# A nanobody against a Shewanella DUF4286 protein

A glutamate stands out on one strand of this target, a DUF4286 family protein from Shewanella, as a negative charge in a neighbourhood of leucines, valines and a phenylalanine. The binder is a nanobody (VHH), and numbering runs sequentially along each chain, without an antibody scheme. All structures and binding effects here are computed, not measured.

Target sequence: MIIYQVDLKIKNEVLVEYLSWLKPHIEKMMTFQGFLNAELCERVDLIDKGFSHFSVIYHLISEVDLQAYFDTYAKAMRDEGSKRFGDACQASRTVYRVNMSIERD

Starting nanobody: QVQLQESGGGLVQAGGSLRLSCAASGSISGVLARTWYRQAPGKQREWVATMLSGGTKFYASSVEGRFTLSRDNAKNTVYLQMNSLKPEDTAVYYCNLLTPTGNYWGQGTQVTVSS

Structure prediction before any mutation:
């Protein structure tokens, strides 16, 4: 299990347009091999005047699937956002391997 | 299917106040944002204010300190309290509801501020 986390810093004046565009963009990501689910999350512990902070958390089956996405589709998918929004949205990316999952009894 | 109805627009003298309402009806789940826009004749639509689902509020610099968002969840209604109105605030005001299933617009309410 791999987590691919995309952190987004979005200017408030374009937030609604960005989130409206983002939904079908995430749906397209979910068509790639190994993508299991995605969560759109609002960051609630940061005050950053003029900006909103969101994260898209993708769960993937394996590192091989994520590497295939990076090699094949990632540039095109990243360009969709940067072409449309430019400097109004900044993205950073983090990858985690899930070593253990624990559920409440 | 979500339907939005704005109300509360009208004619007011400069320095006056109005409260706009945007009532939502239909199947609503997982609202992400509630937003007001405005459009003056011959101009592009302008972002005014947004309330996120968690209650965080943002305002355009031209209205900050004068306009206030609030909501009544029992009525599925968002309000824009507009104080210290200026002739430059004259516009059609539109509400927008962003949900996981759609991006919905009201039909607008006219606000006219006379000097």
């Amino acid at each position: 299990m791999i987590i691919y986390q995309v952190d987004l810093k979005i200017k408030n004046e374009v937030l609604v347009e960005y989130l409206s565009w983002l939904k079908p963009h995430i749906e397209k990501m979910m068509t790639f091999q190994g993508f299991l689910n995605a969560e759109l999350c609002e960051r609630v512990d940061l005050i950053d005047k003029g900006f909103s902070h969101f994260s898209v958390i993708y769960h993937l089956i394996s590192e091989v699937d994520l590497q295939a996405y990076f090699d094949t589709y990632a540039k095109a998918m990243r360009d969709e956002g940067s072409k449309r929004f430019g400097d109004a949205c900044q993205a950073s990316r983090t990858v985690y391997r899930v070593n253990m999952s624990i559920e409440r009894d | 299917q979500v339907q939005l109805q704005e109300s509360g627009g009208g004619l007011v003298q400069a320095g006056g106040s109005l409260r706009l309402s945007c009532a939502a009806s239909g199947s609503i789940s997982g609202v992400l944002a509630r937003t007001w826009y405005r459009q003056a004749p011959g101009k592009q639509r302008e972002w005014v204010a947004t309330m996120l689902s968690g209650g965080t509020k943002f305002y355009a610099s031209s209205v900050e300190g004068r306009f206030t968002l609030s909501r009544d969840n029992a009525k599925n209604t968002v309000y824009l309290q507009m104080n210290s109105l200026k002739p430059e605030d004259t516009a059609v005001y539109y509400c927008n509801l962003l949900t996981p299933t759609g991006n919905y617009w009201g039909q607008g309410t006219q606000v006219t501020v006379s000097s």

Each variant is made from the working design, the best so far, and compared with it. Replacements are always in the nanobody.

## CDR1 and CDR3

The starting design has no reliable pose, so the old residues in A33K/L98V, in CDR1 and CDR3 respectively, have no known partners. By the model, this variant is less likely to bind. Its pose is also uncertain, leaving no contacts to explain the drop.

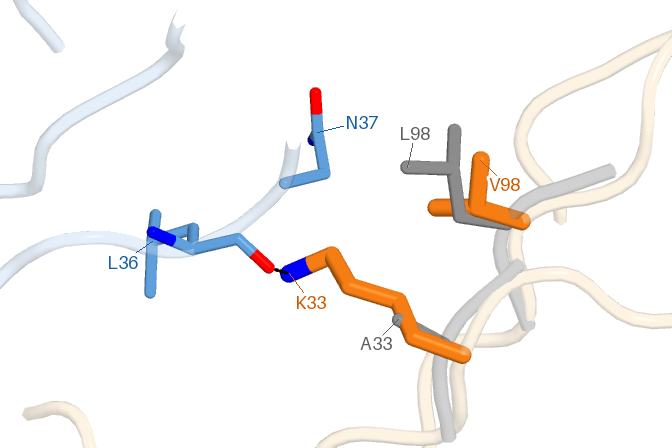
A33K/L98V near target L36 and N37, with the old binder laid onto the new pose; in close-ups, old side chains are gray, new ones orange and target residues blue. Dashes in these pictures mark polar contacts in a single prediction; the discussion ignores those that don't recur across predictions.

L32I/L98A/P100M/N103Y changes one CDR1 residue and three in CDR3, again with no established contacts. The predicted chance of binding falls. The pose stays unresolved, and no single replacement can be blamed.

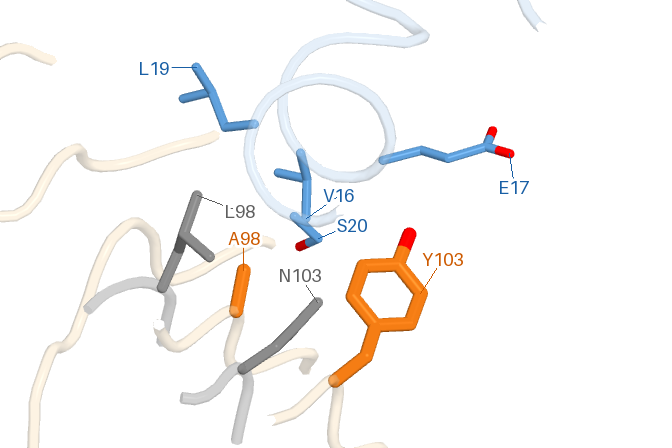
N103Y and L98A with target V16, E17, L19 and S20.

L98Q alone swaps the CDR3 leucine, its partners still unknown, for a polar amide. The model rates binding less likely. There is no dependable pose, though the result suggests a preference for leucine here.

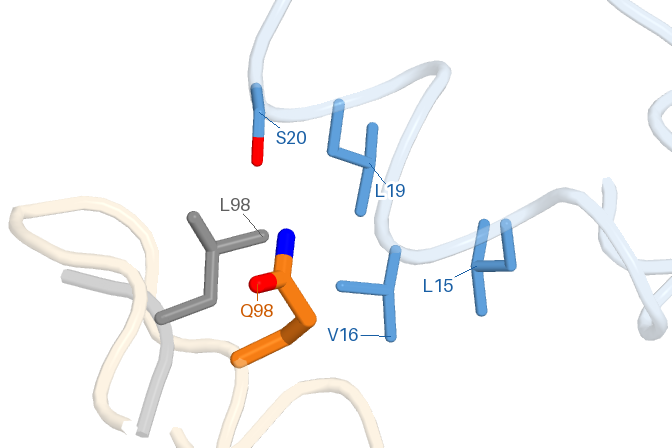
L98Q with target L15, V16, L19 and S20.

## CDR2 and the target's strands

T56H puts an imidazole in place of a CDR2 threonine with no assignable contacts. This variant is more likely to bind, by the model, and becomes the working design. A pose can now be read, in which H56 grazes target I47. So light a contact hardly explains the gain.

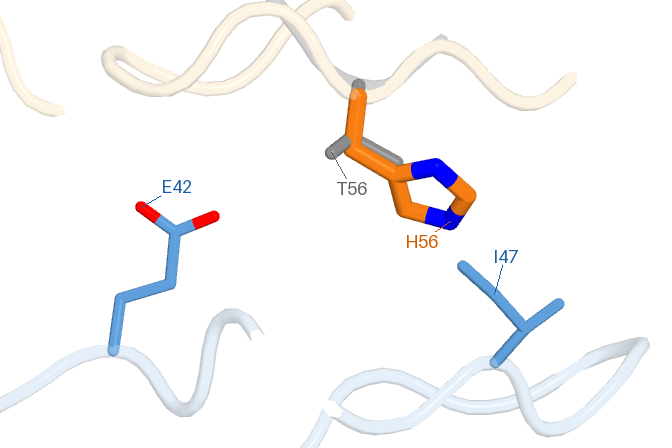
T56H with target E42 and I47.

L52S removes a CDR2 leucine that rests against target L15, E42 and F54. Binding becomes far less likely in the model. The pose is no longer reliable, probably because a small polar serine cannot cover this largely hydrophobic patch.

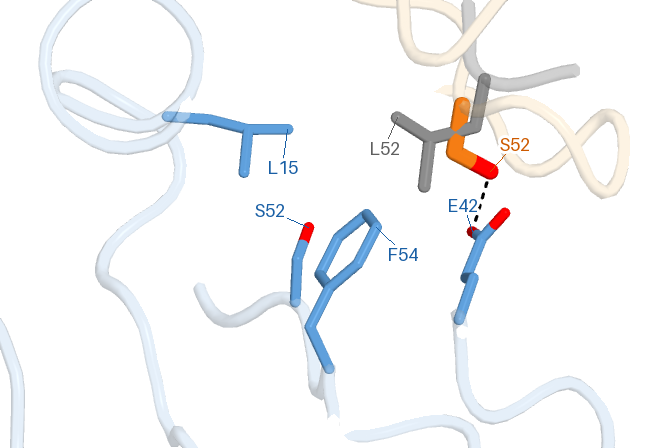
L52S with target L15, E42, S52 and F54.

L52A/F58Y/N96D/L98G changes that same leucine, along with F58, which lies against target N12 and L15; N96, which brushes target V16; and L98, which sits on target L19. The model finds this variant much less likely to bind and cannot place it with confidence. Losing two packing leucines is a plausible cause, but the four effects cannot be separated.

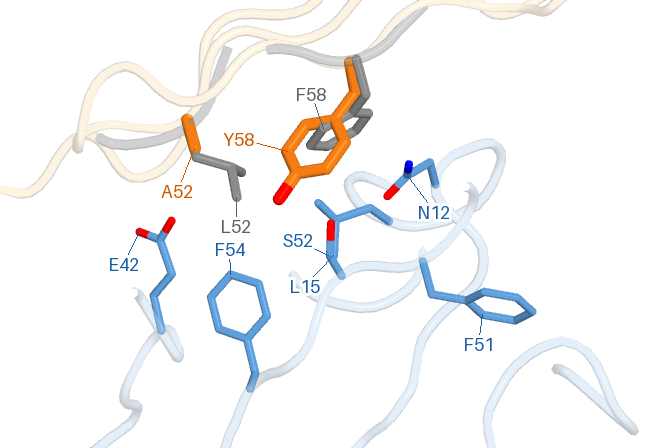
F58Y and L52A, laid onto the earlier design's pose, with target N12, L15, E42 and F54.

F58H replaces only the CDR2 phenylalanine on target N12 and L15. Predicted binding is far more likely, and the working design takes on H58. The histidine gives up L15 but both packs against N12 and hydrogen-bonds to it, so a polar ring seems to suit this amide better. Elsewhere, nanobody Y37 settles on target V16 and H56 bonds to the backbone of target V44, while nanobody S53 loses its hydrogen bond to target E42.

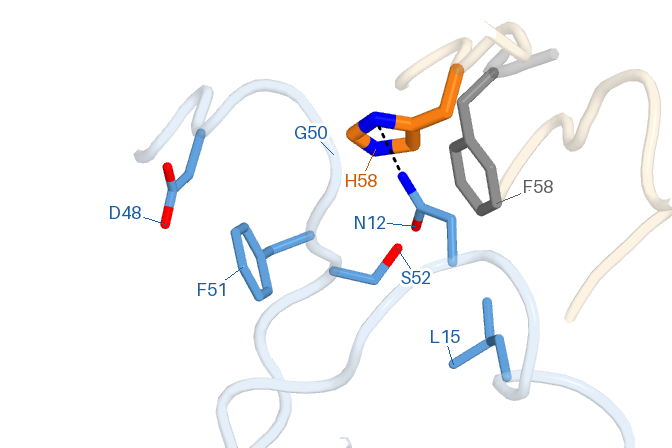
F58H with target N12, L15, F51 and S52.

## Position 98 and the target's helix

L98A shortens the CDR3 leucine that sits on target L19. By the model, the variant is far less likely to bind. Alanine scarcely reaches L19, which suggests that the lost hydrophobic contact matters. New contacts from nanobody L32 to target L19, L52 to target S52 and S53 to target E42 do not make up for it.

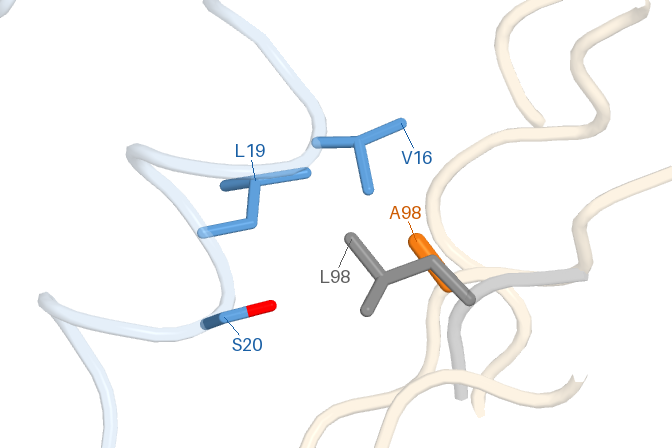
L98A with target V16, L19 and S20.

G55S/L98Y enlarges that leucine and a CDR2 glycine that skims target E42. The modelled likelihood of binding drops. Y98 nevertheless packs on target L19 and S20 and hydrogen-bonds to the L19 backbone, and nanobody S53 regains its bond to E42. S55 has no lasting contact. These contacts do not account for the decline, and either replacement could be responsible.

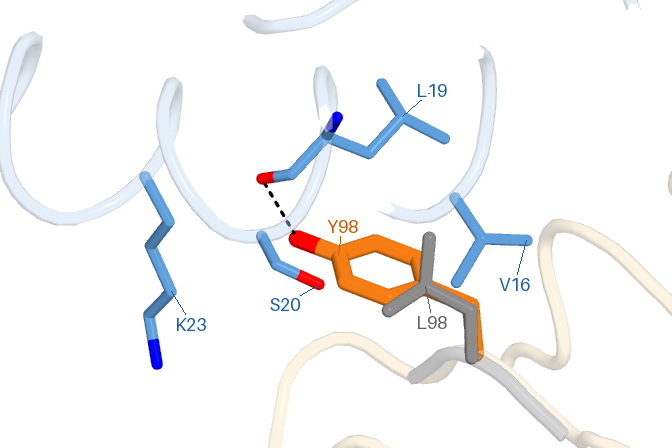
L98Y with target V16, L19, S20 and K23.

T35R/L98Y pairs the same tyrosine, in place of the leucine on target L19, with a change to the CDR1 threonine that lies against target V16. Binding is much less likely, according to the model. No trustworthy pose remains. Since the other Y98 variant keeps its pose, the long, charged arginine may be crowding V16, though it is never tried alone.

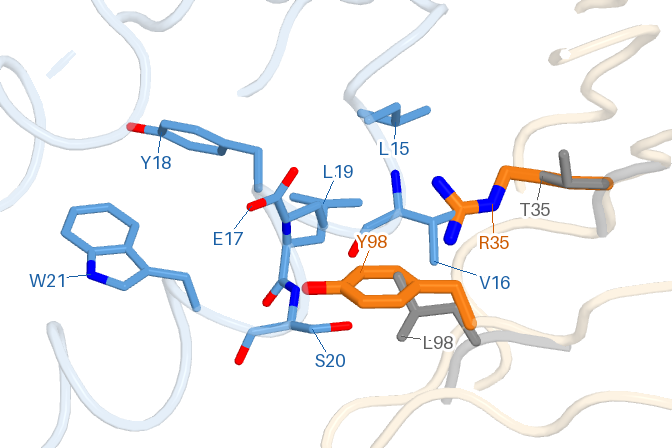
L98Y and T35R, laid onto the earlier design's pose, with target L15, V16, L19 and S20.

L52F/N96D/L98A/P100R spans the site: L52 packs on target E42 and F54, N96 on V16 and L98 on L19, while P100 just reaches target K23. The predicted chance of binding falls steeply. The pose becomes uncertain. L98A is costly even alone, and a buried aspartate or an arginine beside a lysine could add to the penalty.

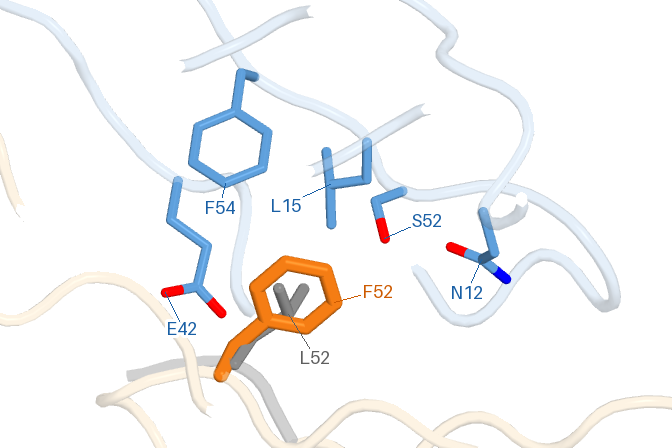
L52F, laid onto the earlier design's pose, with target L15, E42, S52 and F54.

L98S trades the leucine on target L19 for a small hydroxyl side chain. The model considers the variant less likely to bind. S98 only brushes target V16 and L19, while nanobody L32 picks up L19 and L52 picks up target S52. Lost packing is again the likely cause, although the contacts do not show why serine costs less than alanine.

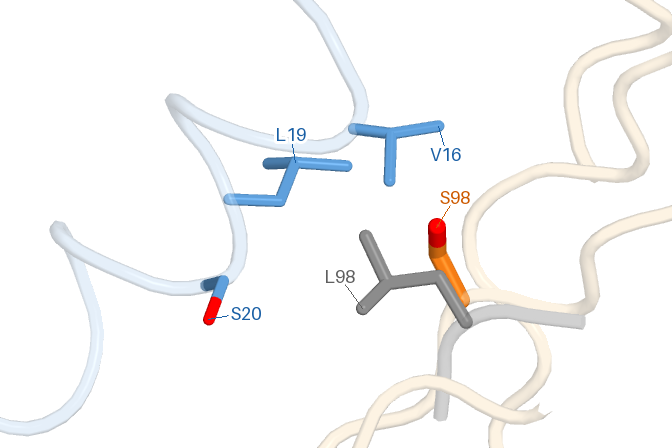
L98S with target V16, L19 and S20.

## The loops around target E42 and K23

G54S/P100S changes a CDR2 glycine whose backbone hydrogen-bonds to target E42 and the CDR3 proline that grazes target K23. This variant is far more likely to bind, by the model, and both serines join the working design. Nanobody S54 keeps the backbone bond and adds one from its side chain, and S53 bonds to E42 again. The backbone of S100 bonds to K23. A hydroxyl is a good partner for a carboxylate, and removing proline may free the CDR3 backbone, but the credit cannot be divided.

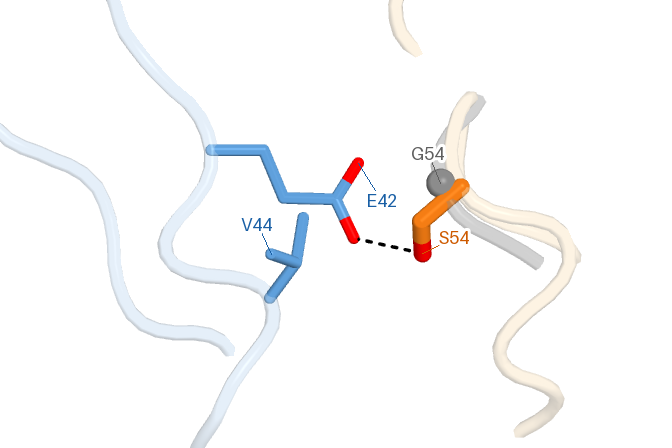
G54S with target E42 and V44.

G30N adds a side chain at a CDR1 position with no persistent target contact. The model finds binding about as likely as before, and the working design keeps glycine. N30 finds no partner either, which probably explains the indifference, although nanobody L32 loses its contact with target L40.

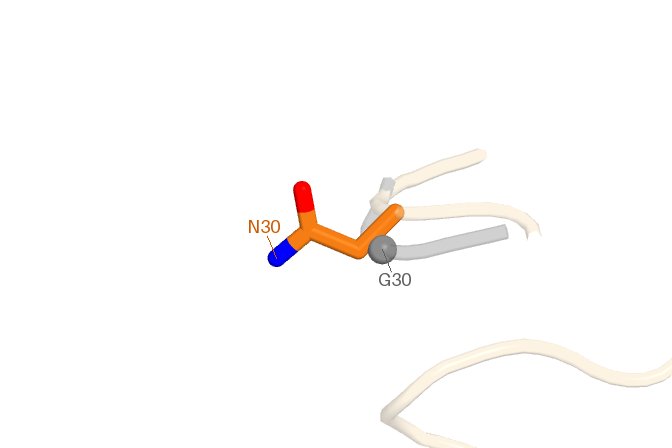
G30N, with no target residue close enough to be drawn.

L32I/A33S/S53G/H56L alters CDR1 and CDR2 together. L32 packs on target L40, A33 has no steady partner, S53 bonds to target E42 through backbone and side chain, and H56 lies against target V44 and I47. Binding becomes more likely in the model, and all four replacements are carried forward. I32 now packs on target F54, and nanobody H58 gains a bond to the backbone of target F51. The other new residues make only light contact with the target: S33 with V16, G53 with E42, and L56 with E42, L46 and I47. A better overall fit may outweigh the lost S53 bonds, but no replacement is isolated.

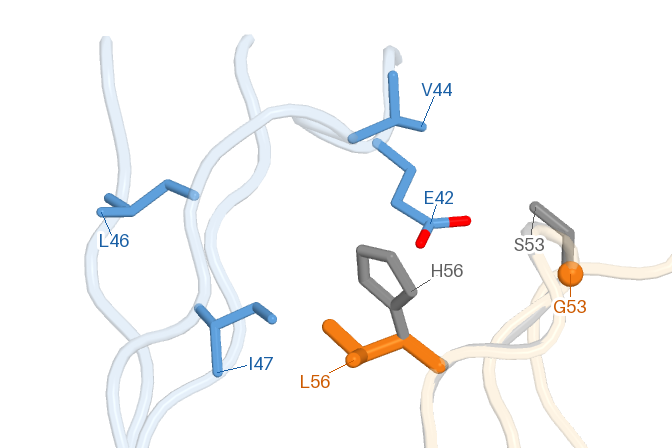
H56L and S53G with target E42, V44, L46 and I47.

I32V/L52Y/G53T/S54W trims the isoleucine on target F54 and enlarges three CDR2 residues around target E42. Of these, L52 packs on E42 and target F54, G53 skims E42, and S54 hydrogen-bonds to it. The variant is much less likely to bind, by the model. It has no dependable pose, perhaps because the added bulk crowds the strand and removes the serine hydroxyl.

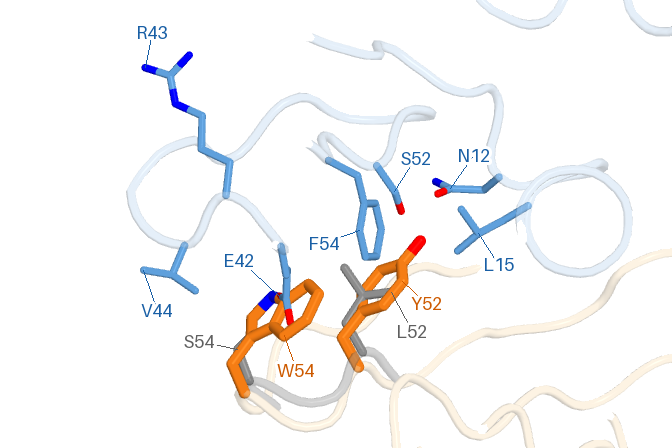
L52Y and S54W, laid onto the earlier design's pose, with target L15, E42, V44 and F54.

G53Y/S54H puts rings in place of the glycine that skims target E42 and the serine that bonds to it. The model rates binding far less likely. Y53 still only grazes E42, while H54 packs on target E42 and V44 without either of the serine's hydrogen bonds. Packing appears to be a poor substitute for those bonds, though losing the flexible glycine may also contribute.

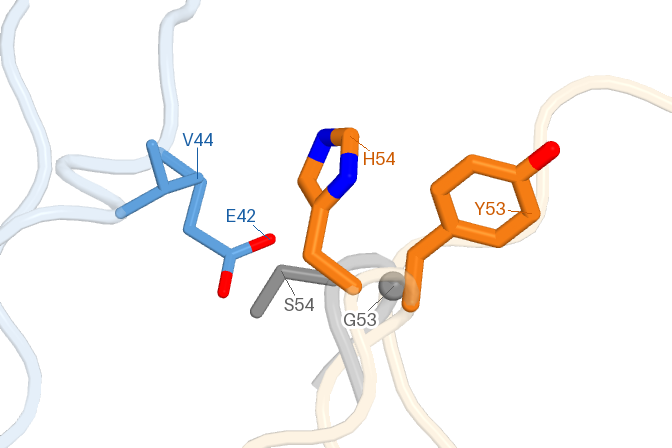
S54H and G53Y with target E42 and V44.

## The resulting interface

The best design overall differs from the start by L32I/A33S/S53G/G54S/T56L/F58H/P100S. By the model, it is far more likely to bind than the starting nanobody, and its interface is predicted with confidence.

Final nanobody: QVQLQESGGGLVQAGGSLRLSCAASGSISGVISRTWYRQAPGKQREWVATMLGSGLKHYASSVEGRFTLSRDNAKNTVYLQMNSLKPEDTAVYYCNLLTSTGNYWGQGTQVTVSS

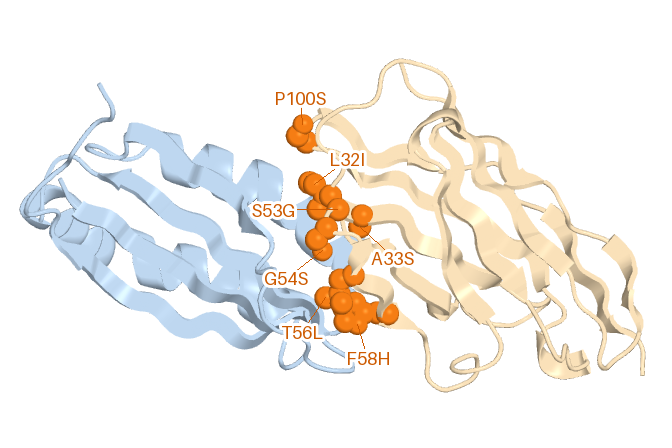
The whole final complex, with the target pale blue, the binder pale orange and side chains that differ from the start as orange spheres.

## What the target wants

The predictions favor hydrophobic packing flanked by hydrogen bonds. Leucine is the preferred residue among those tried at nanobody position 52, against target E42 and F54, and at position 98, against target L19. Nanobody I32 also covers target F54, while T35, Y37 and N96 surround target V16.

For the polar contacts, the model favors histidine at 58, bonding to target N12 and the F51 backbone. It also favors serines at 54 and 100, tested as a pair, for target E42 and K23. Further support comes from positions the working design never changes: nanobody N103 bonds to target S20, framework W47 packs on target N12 and E13, and framework E64 forms a salt bridge with target K49.

The clearest thing to avoid is a small or polar replacement for the leucine at 52 or 98. Large rings at 52 to 54 and charges beside target V16 are also disfavored in the predictions, though that evidence comes only from combined replacements.